The binder covers a patch of threonylcarbamoyl-AMP synthase from an Acidobacteriota bacterium where strands bearing leucine, isoleucine and arginine meet loops rich in proline and charged residues. It is a nanobody (VHH) of 118 residues that reaches this surface with its three complementarity-determining loops (CDRs) and one face of its framework.

Target sequence: MIITLETIDDKSLNGIAACLKSGGVIAYPTDTIYGMGCLASDSRAIEKIFKLKARDETKPMSLLCSSHDMLSKYCQPLTPIKKDLLRRLLPGPYTFILSANGNVPPALVGEPRKTVGLRIPRHDFCISIANYLNEAIITTSVNRSGEIPLNDPLAIDASFGSDLDAIVIHEPPLGQSSTILDITGEMPILIRAGAGIWPLS

Starting binder sequence: QVQLQESGGGLVQAGGSLRLSCAASGTTFSRYDFGWYRQAPGKERELVAGINIDGVTVYADSVKSRFTISRDNAKNTVYLQMNSLKPEDTAVYYCAAASEDRGYTPYWGQGTQVTVSS

Backbone model:
Amino acid sequence: MIITLETIDDKSLNGIAACLKSGGVIAYPTDTIYGMGCLASDSRAIEKIFKLKARDETKPMSLLCSSHDMLSKYCQPLTPIKKDLLRRLLPGPYTFILSANGNVPPALVGEPRKTVGLRIPRHDFCISIANYLNEAIITTSVNRSGEIPLNDPLAIDASFGSDLDAIVIHEPPLGQSSTILDITGEMPILIRAGAGIWPLS
Amino acid sequence: QVQLQESGGGLVQAGGSLRLSCAASGTTFSRYDFGWYRQAPGKERELVAGINIDGVTVYADSVKSRFTISRDNAKNTVYLQMNSLKPEDTAVYYCAAASEDRGYTPYWGQGTQVTVSS
């Protein structure tokens, strides 16, 4: 079912939130590209996403957070320098690889280093829905294994419509994947060049 | 396991050019993202440039417009074209590779020395 949001408020979010709480899997816009996701606490919905993308897929999925407070619930304690970096760049088109804590769903923990990918997208829907739910949402690209990610909601409906409980339309994404930075160590490491500029000059 | 070998370093006069190469082996090259880093004596290692599997690039501000990162998937090689070199570009240059697989463990080359004389 396609859901077009003209405004973001509690009334417009209520149906989407109910869908997610019922085990739904949705496609939704971000600041970078469309994501596919479910509630972080919903292990059955997480399994459904892995099956939709491909059995034996090992690519990590990330957690979409509404705030720095929510983000900090999923990682080991941050140094002041790392907190400063995150506050300068998030919300924004970045995925940060951080040391996971016990709150991260096991399927999302990167081995062997026990890592997690974390985002706060600069997108009103992303911030509002995660804040409304007071819970992180799984985020991954909308594609099956080996395919180019879909970023057009009509193409997503044509390819995944029978497998998704909702497809949200709101502010369209920029069309470029996030920049991935690993900050588990002292030196930030570029994992993937993307929409975010390199933050250190 | 991926193995990375840098080459193309050397001594060059200020204003000159060099092209560094990073040959990758033991892997499916096209599924990796790459970066060039450098470390000057007494300084911390820093990013110079990065390139993803789709050819999207990022650059440190200090090298933007002077350096160009590129990749040739047929030759399993990443390049760093360095133009308008300055003495402050003197460093050991390292190639790094990473993938989007779970755990994101970067692999590093051995490094190649670039020395820019005035």
């Amino acid at each position: 079912m396609i859901i077009t949001l003209e405004t973001i408020d509690d009334k417009s979010l209520n149906g989407i939130a109910a869908c997610l709480k019922s085990g739904g899997v949705i496609a939704y816009p971000t600041d970078t590209i469309y994501g596919m996701g479910c509630l972080a606490s919903d292990s059955r919905a997480i399994e459904k996403i892995f099956k939709l993308k491909a059995r034996d897929e090992t690519k990590p999925m990330s957690l979409l957070c509404s705030s720095h407070d929510m983000l900090s619930k999923y990682c080991q304690p941050l140094t002041p320098i790392k907190k400063d970096l995150l506050r300068r760049l998030l919300p924004g088109p970045y995925t940060f690889i951080l040391s996971a804590n016990g709150n991260v769903p096991p399927a999302l923990v990167g081995e062997p280093r026990k890592t997690v990918g974390l985002r706060i997208p600069r997108h009103d829907f992303c911030i509002s829905i995660a804040n409304y739910l007071n819970e992180a949402i799984i985020t991954t690209s909308v594609n099956r294994s080996g395919e180019i990610p879909l970023n057009d909601p009509l193409a997503i409906d044509a390819s995944f419509g029978s497998d998704l409980d909702a497809i949200v339309i709101h502010e369209p994404p920029l069309g470029q994947s996030s920049t991935i930075l690993d900050i588990t160590g002292e030196m930030p490491i570029l994992i993937r060049a993307g929409a975010g500029i390199w933050p250190l000059s | 396991q991926v193995q990375l070998q840098e080459s193309g370093g050397g001594l060059v006069q200020a204003g000159g050019s060099l092209r560094l190469s990073c040959a990758a082996s033991g892997t499916t090259f096209s599924r990796y993202d790459f970066g060039w880093y450098r470390q000057a004596p007494g300084k911390e290692r820093e990013l110079v440039a990065g390139i993803n599997i789709d050819g999207v690039t990022v650059y440190a501000d200090s090298v933007k417009s002077r350096f160009t990162i590129s990749r040739d998937n047929a030759k399993n090689t990443v390049y760093l074209q360095m133009n308008s070199l300055k003495p402050e570009d003197t460093a050991v240059y390292y190639c790094a590779a990473a993938s989007e697989d779970r755990g994101y463990t970067p692999y590093w080359g051995q490094g190649t020395q670039v020395t820019v004389s005035s």

Numbering is sequential along each chain and follows no antibody scheme. Nothing here is measured; all structures and outcomes are computed predictions. Each variant is compared with its parent, the best design so far, and its mutations are carried forward only where stated.

The first variant changes glycine 50 to glutamate and threonine 57 to serine in binder CDR2. Gly50 grazes target Leu190 and Ala193, and Thr57 grazes only the latter. The pair is predicted to hurt binding severely, and no reliable pose emerges. A charged side chain probably fits poorly against this nonpolar spot, although the two effects are not separated.

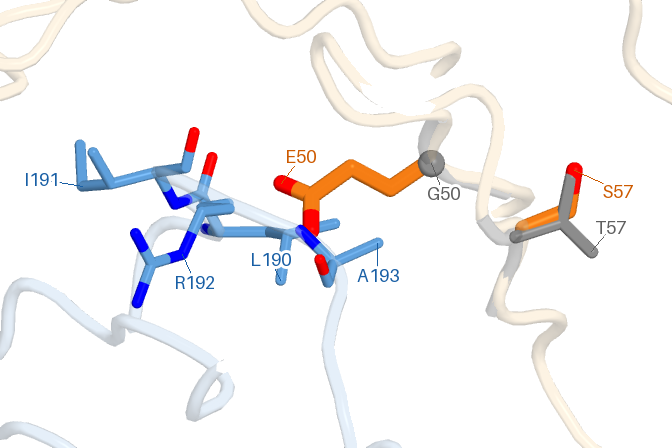
Glycine 50 to glutamate and threonine 57 to serine are overlaid on the parent pose, with old side chains gray, new ones orange and target Leu190, Ile191, Arg192 and Ala193 blue. Each close-up shows one of several predicted models, with close polar atoms joined by dashes; the text goes by what most predictions agree on, which may be fewer bonds.

Threonine 57 to serine is next paired with arginine 102 to glycine in CDR3. Binder Arg102 lies against target Pro60 and Gly110 and hydrogen bonds to the Ala107 backbone. Once both mutations are made, the modelled interaction is badly undermined. The binder cannot be placed with confidence, perhaps because glycine loosens CDR3, though the serine may also contribute.

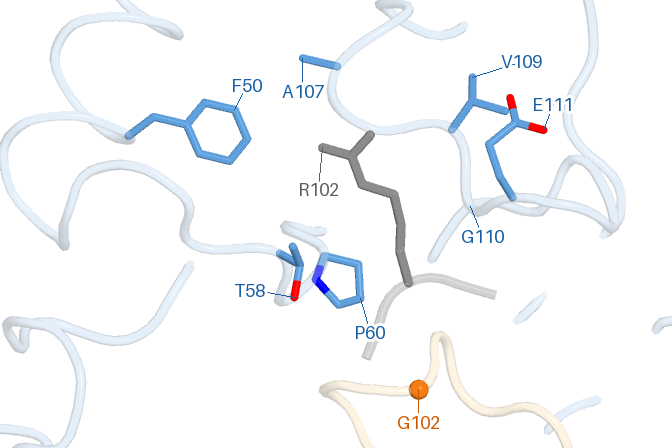
Arginine 102 to glycine is overlaid on the parent pose near target Pro60, Ala107 and Gly110.

Valine 58 to alanine shortens a CDR2 side chain that rests on target Leu190 and Ala193. Relative to the parent, predicted binding persists about unchanged. Ala58 only skims those residues and target Trp198, and the pose shifts. Binder Tyr104 trades its hydrogen bond with target Arg113 for one with Arg192, while binder Pro106 moves from target Ile189 to Ile191. This rearrangement may offset the lost packing.

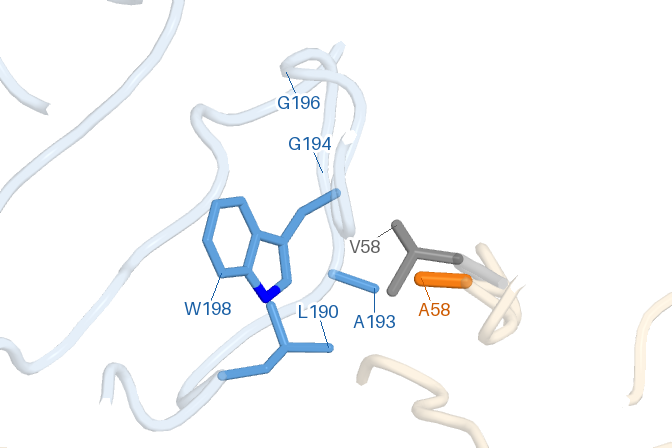
Valine 58 to alanine is shown with target Leu190, Ala193 and Trp198.

Glutamate 100 to tyrosine replaces a CDR3 residue that lies along target Arg192 and forms a salt bridge with it. With this mutation, the binder is expected to hold the target far less firmly. No dependable pose is found, suggesting that a neutral aromatic ring cannot stand in for the carboxylate opposite the arginine.

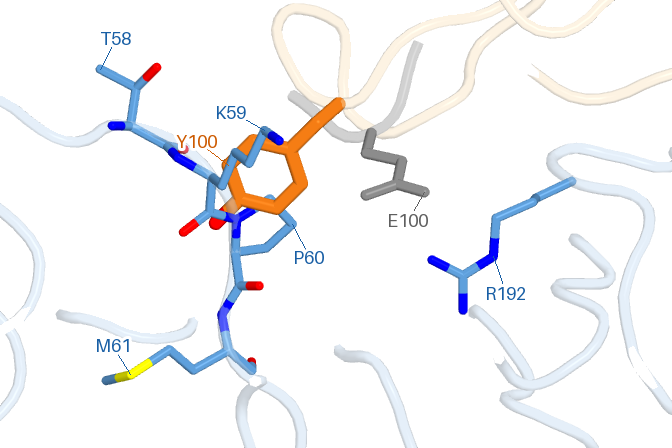
Glutamate 100 to tyrosine is overlaid on the parent pose near target Lys59, Pro60 and Arg192.

Glycine 50 to serine adds a small polar side chain where CDR2 brushes target Leu190 and Ala193. It hurts predicted binding greatly. Ser50 keeps the same marginal contacts, binder Val56 leaves target Gly194, and binder Tyr37 gains packing against target Met187. These modest changes do not explain the loss; the position may need glycine's small size or backbone freedom.

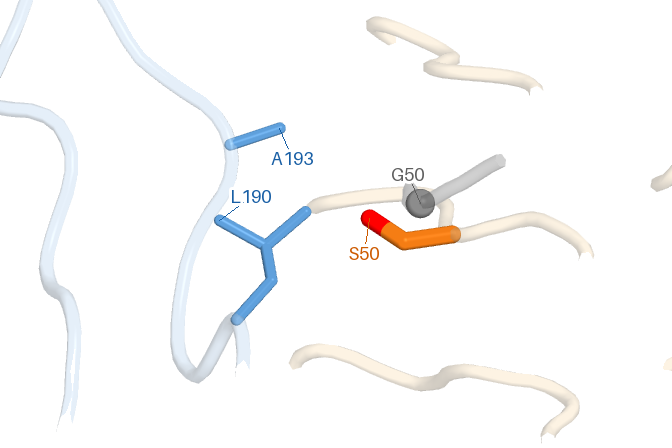
Glycine 50 to serine is shown with target Leu190 and Ala193.

Aspartate 101 to glutamate is combined with glycine 103 to tyrosine in CDR3. Asp101 lightly contacts target Lys59 and Pro60, and the Gly103 backbone hydrogen bonds to target Arg113. Once the pair is introduced, the computed interaction is weakened. Tyr103 lies against target Thr58, Pro60 and Gly110 but lacks the Arg113 bond. Binder Glu101 grazes target Lys59, with which binder Glu100 gains a salt bridge. The added contacts apparently fail to repay the lost backbone bond.

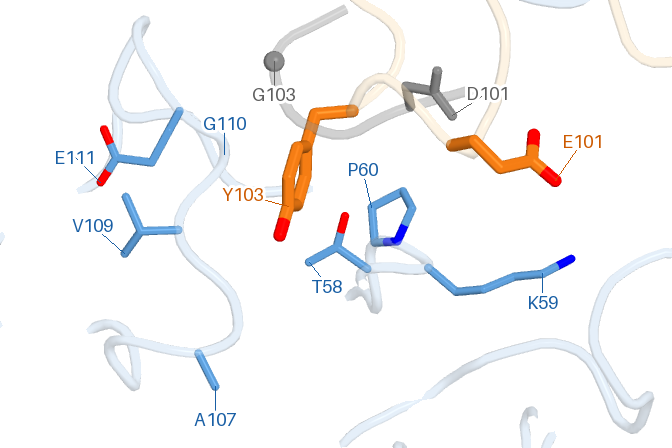
Glycine 103 to tyrosine and aspartate 101 to glutamate are shown with target Thr58, Lys59, Pro60 and Gly110.

Another variant joins glycine 103 to tyrosine with tyrosine 104 to aspartate. Both original residues bond to target Arg113 through their backbones, and Tyr104 also sits against target Pro60, Ile97 and Ile191. Relative to the parent, predicted binding deteriorates sharply, with no trustworthy pose. Placing a charge among nonpolar residues plausibly compounds any disturbance at binder position 103.

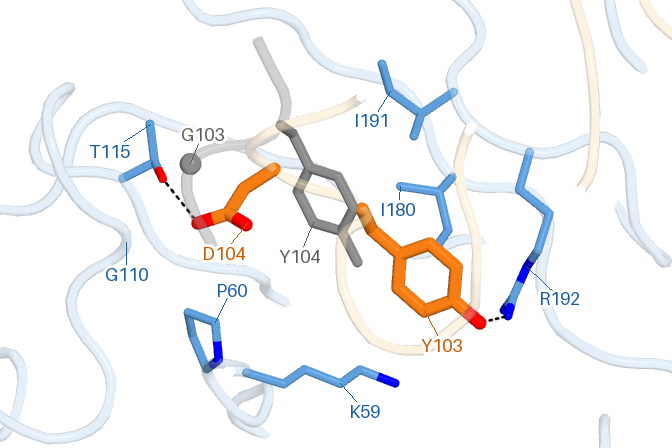
Tyrosine 104 to aspartate and glycine 103 to tyrosine are shown with target Pro60, Gly110 and Ile191.

Glycine 50 to proline and tyrosine 104 to asparagine alter CDR2 beside target Leu190 and Ala193, and CDR3 against target Pro60, Ile97 and Ile191. With both, the binder is predicted to hold the target much less firmly, and its placement is uncertain. Proline may distort the backbone and asparagine offers less packing surface, so either could be responsible.

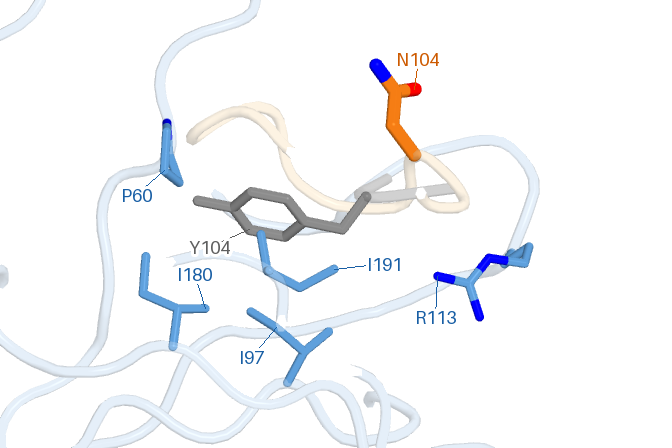
Tyrosine 104 to asparagine is shown with target Pro60, Ile97, Arg113 and Ile191.

Glycine 50 to valine puts a branched nonpolar side chain at the binder's light contact with target Leu190 and Ala193. This mutation hurts computed binding severely and yields no credible pose. Because valine matches its neighbours chemically and serine also fares badly, the constraint is probably space or backbone geometry rather than polarity.

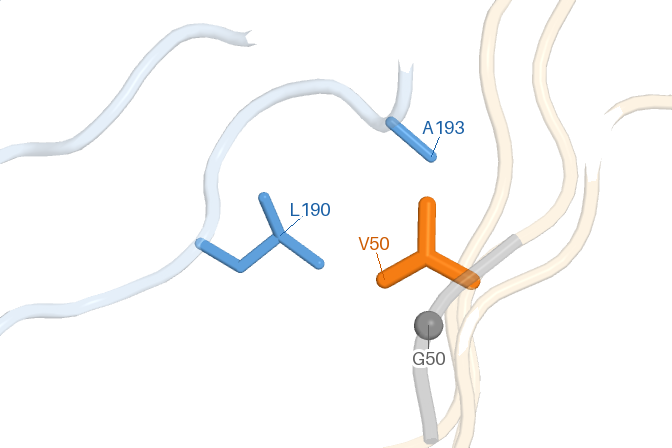
Glycine 50 to valine is shown with target Leu190 and Ala193.

Valine 56 to glycine accompanies valine 58 to alanine in CDR2. Val56 rests on target Gly194, and Val58 on target Leu190 and Ala193. Once both are trimmed, the predicted interaction is greatly undermined and the pose is unresolved. Ala58 alone is tolerated in this parent, which implicates Gly56 or the combined loss of nonpolar surface.

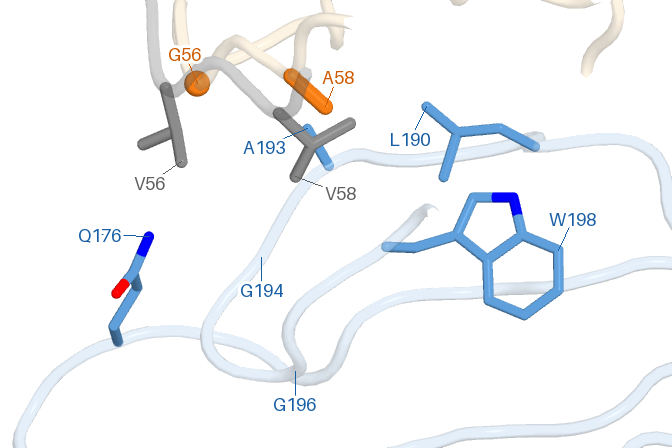
Valine 58 to alanine and valine 56 to glycine are shown with target Leu190, Ala193 and Gly194.

Tyrosine 32 to phenylalanine in CDR1 is paired with arginine 102 to methionine. Tyr32 has no persistent target contact, whereas Arg102 meets target Pro60, Ala107 and Gly110. Relative to the parent, modelled binding stays about level. Neither new residue engages the target steadily. Binder Tyr104 loses its bond to target Arg113, and binder Pro106 gains contact with target Ile191. The Arg102 contacts thus appear dispensable here.

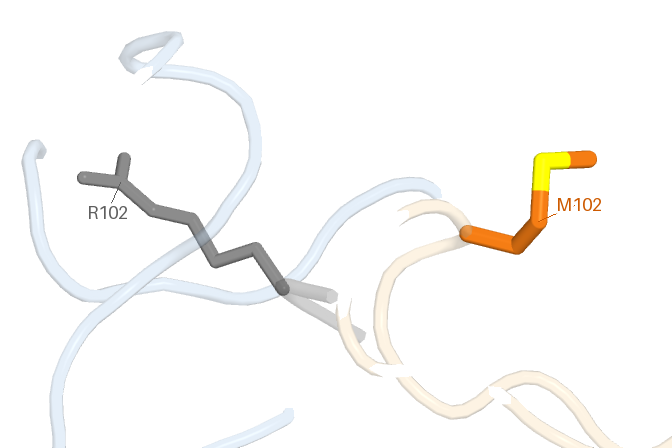
Arginine 102 to methionine is shown with the parent overlaid on the new pose and no target residue near enough to draw.

Isoleucine 51 to tryptophan in CDR2 comes with glycine 103 to histidine. Ile51 grazes target Ala193, and Gly103 makes its backbone bond to target Arg113. With these mutations, the binder is expected to grip the target far less firmly. No reliable complex is obtained, and added bulk at either site could be the cause.

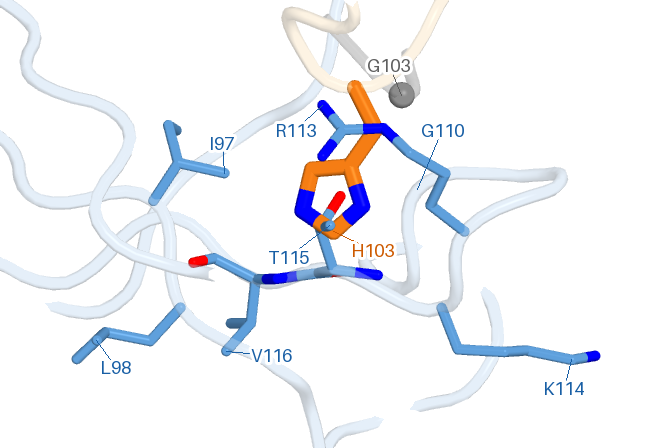
Glycine 103 to histidine is overlaid on the parent pose near target Ile97, Arg113 and Thr115.

Threonine 105 to asparagine changes a CDR3 residue that only brushes target Arg113. The mutation helps predicted binding, and this variant becomes the parent. Asn105 lies against that arginine, while binder Glu100 gains a salt bridge with target Lys59 and binder Tyr104 leaves target Ile191. The longer polar side chain probably reaches the arginine more readily than threonine does.

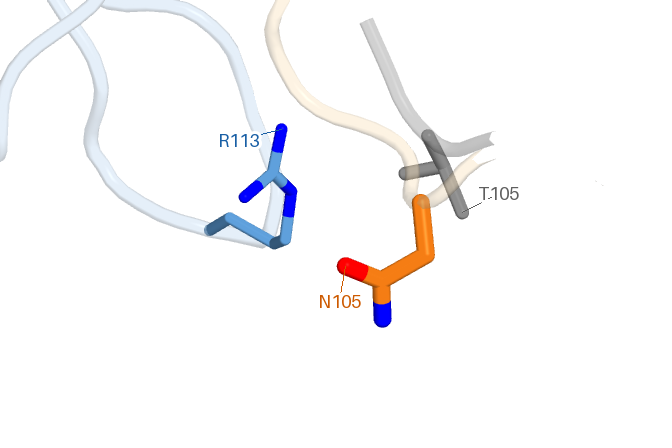
Threonine 105 to asparagine is shown with target Arg113.

Aspartate 101 to alanine and tyrosine 104 to histidine follow in CDR3. In this parent, Asp101 skims target Thr58 and Pro60, while Tyr104 rests on target Pro112 and bonds through its backbone to Arg113. Once both are made, the modelled interaction is strengthened, and the pair is carried forward. His104 keeps the backbone bond, Ala101 grazes target Glu57, and binder Gly103 gains a backbone bond to target Thr115. Binder Leu47 moves from target Trp198 to Pro199, and binder Val56 and Val58 lose some packing. Smaller side chains and one less negative charge near Glu57 may help CDR3 settle, but neither mutation can be credited alone.

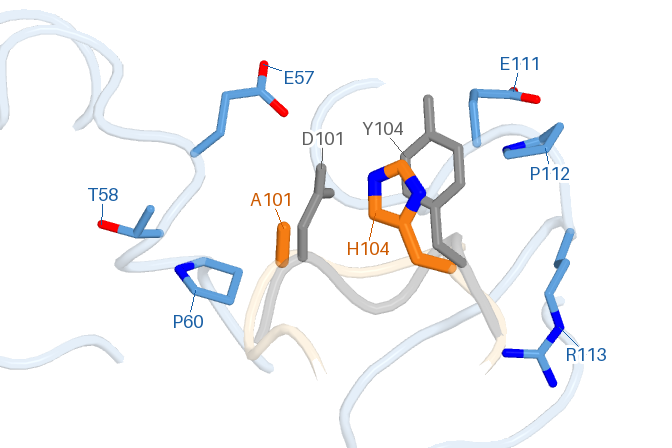
Tyrosine 104 to histidine and aspartate 101 to alanine are shown with target Glu57, Pro112 and Arg113.

Valine 58 to alanine is repeated in the new parent, where Val58 rests on target Ala193. Relative to this parent, predicted binding deteriorates steeply. Ala58 only grazes target Leu190 and Ala193, binder Leu47 returns to target Trp198, and binder His104 meets target Pro112. With CDR2 packing already thinner, the valine may matter more than it does in the starting design.

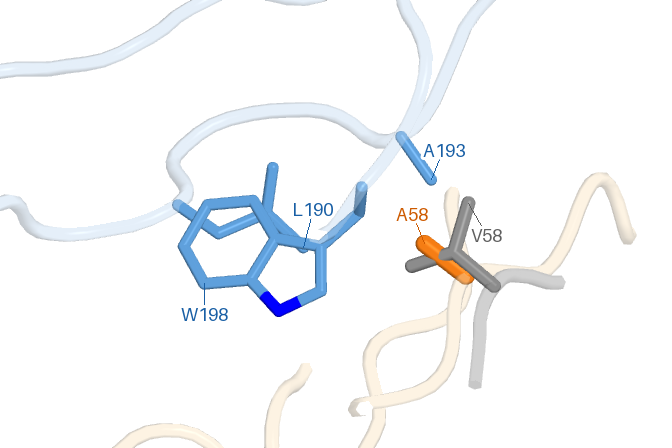
Valine 58 to alanine is shown beside target Leu190, Ala193 and Trp198.

Arginine 31 to lysine in CDR1 is combined with glycine 50 to aspartate. Arg31 lightly contacts target Thr58, and Gly50 still borders target Leu190 and Ala193. With this pair, the binder is computed to hold the target much less firmly and has no settled pose. Asp50 is the likelier cause, given the other results at that position.

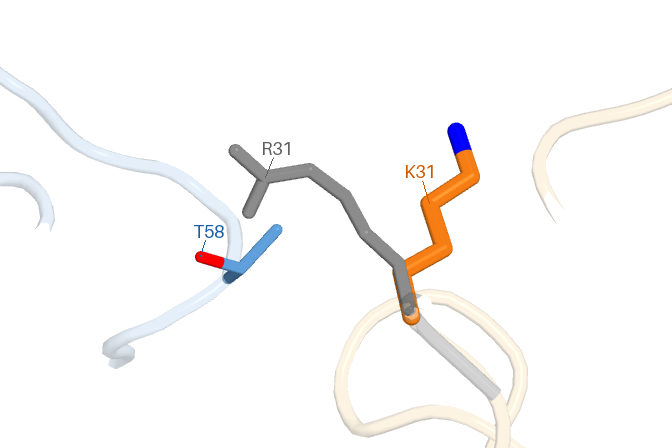
Arginine 31 to lysine is overlaid on the parent pose near target Thr58.

Aspartate 33 to asparagine in CDR1 is evaluated with valine 58 to alanine. Asp33 lies against target Ile191 and Arg192, and Val58 against target Ala193. Together they help predicted binding, and both are kept. Asn33 contacts target Ile191 and hydrogen bonds to its backbone, while Ala58 skims target Leu190, Ala193 and Trp198. Since Ala58 alone is harmful in the same parent, the gain points to Asn33, probably because its amide can donate a hydrogen bond that aspartate cannot.

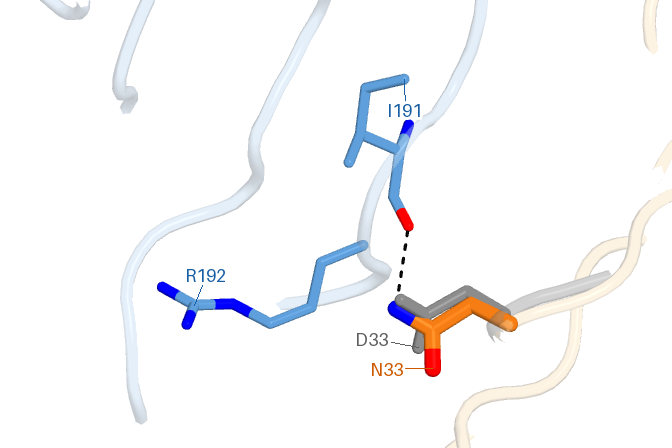
Aspartate 33 to asparagine is shown with target Ile191 and Arg192.

Glycine 103 to alanine and histidine 104 to glutamine alter adjacent CDR3 residues. Both bond through their backbones to target Arg113, and Gly103 also bonds to target Thr115. Once these mutations are made, the predicted interaction is severely undermined, leaving no dependable pose. Even a methyl group may disturb this close backbone approach, although Gln104 could share the blame.

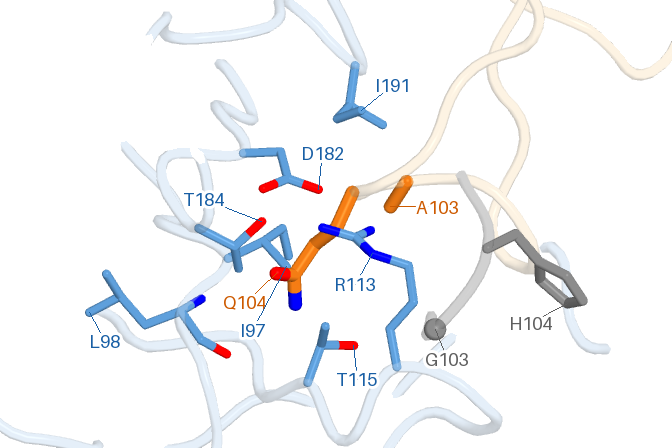
Histidine 104 to glutamine and glycine 103 to alanine are overlaid on the parent pose near target Ile97, Arg113 and Thr115.

The best design overall carries Asn33, Ala58, Ala101, His104 and Asn105. It is predicted to bind far better than the starting design, and its interface is modelled with confidence.

Final binder sequence: QVQLQESGGGLVQAGGSLRLSCAASGTTFSRYNFGWYRQAPGKERELVAGINIDGVTAYADSVKSRFTISRDNAKNTVYLQMNSLKPEDTAVYYCAAASEARGHNPYWGQGTQVTVSS

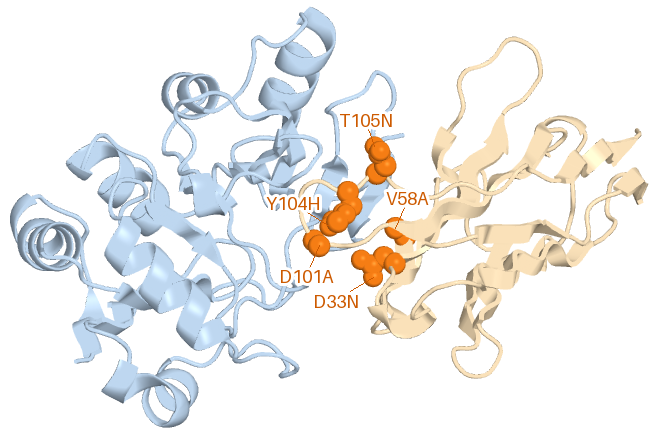
The whole final complex is shown with the target pale blue, the binder pale orange and the side chains that differ from the start as orange spheres.

The predictions favor a binder that hydrogen bonds to the target's exposed backbone and covers the nonpolar side chains nearby. Binder Tyr37, Asn33 and Asn52 bond to the backbones of target Leu190, Ile191 and Ala193, respectively. Binder Leu47, Ala98, Pro106 and Trp108, none of them varied, cover target Met187 and Ile189 through Ile191. Opposite target Arg192, the predictions favor an acidic residue at binder position 100. Around target Arg113 and Thr115, they favor the backbone bonds of binder Gly103 and an amide at 105, with Ala101 and His104 preferred as a pair.

The predictions argue against any side chain at binder position 50 and against tyrosine at 100. Less certainly, because the mutations come in pairs, they disfavor replacing Gly103, placing aspartate, asparagine or glutamine at 104, and introducing glycine at 56 or 102. Alanine at binder position 58 depends on its surroundings and is best judged afresh in each parent.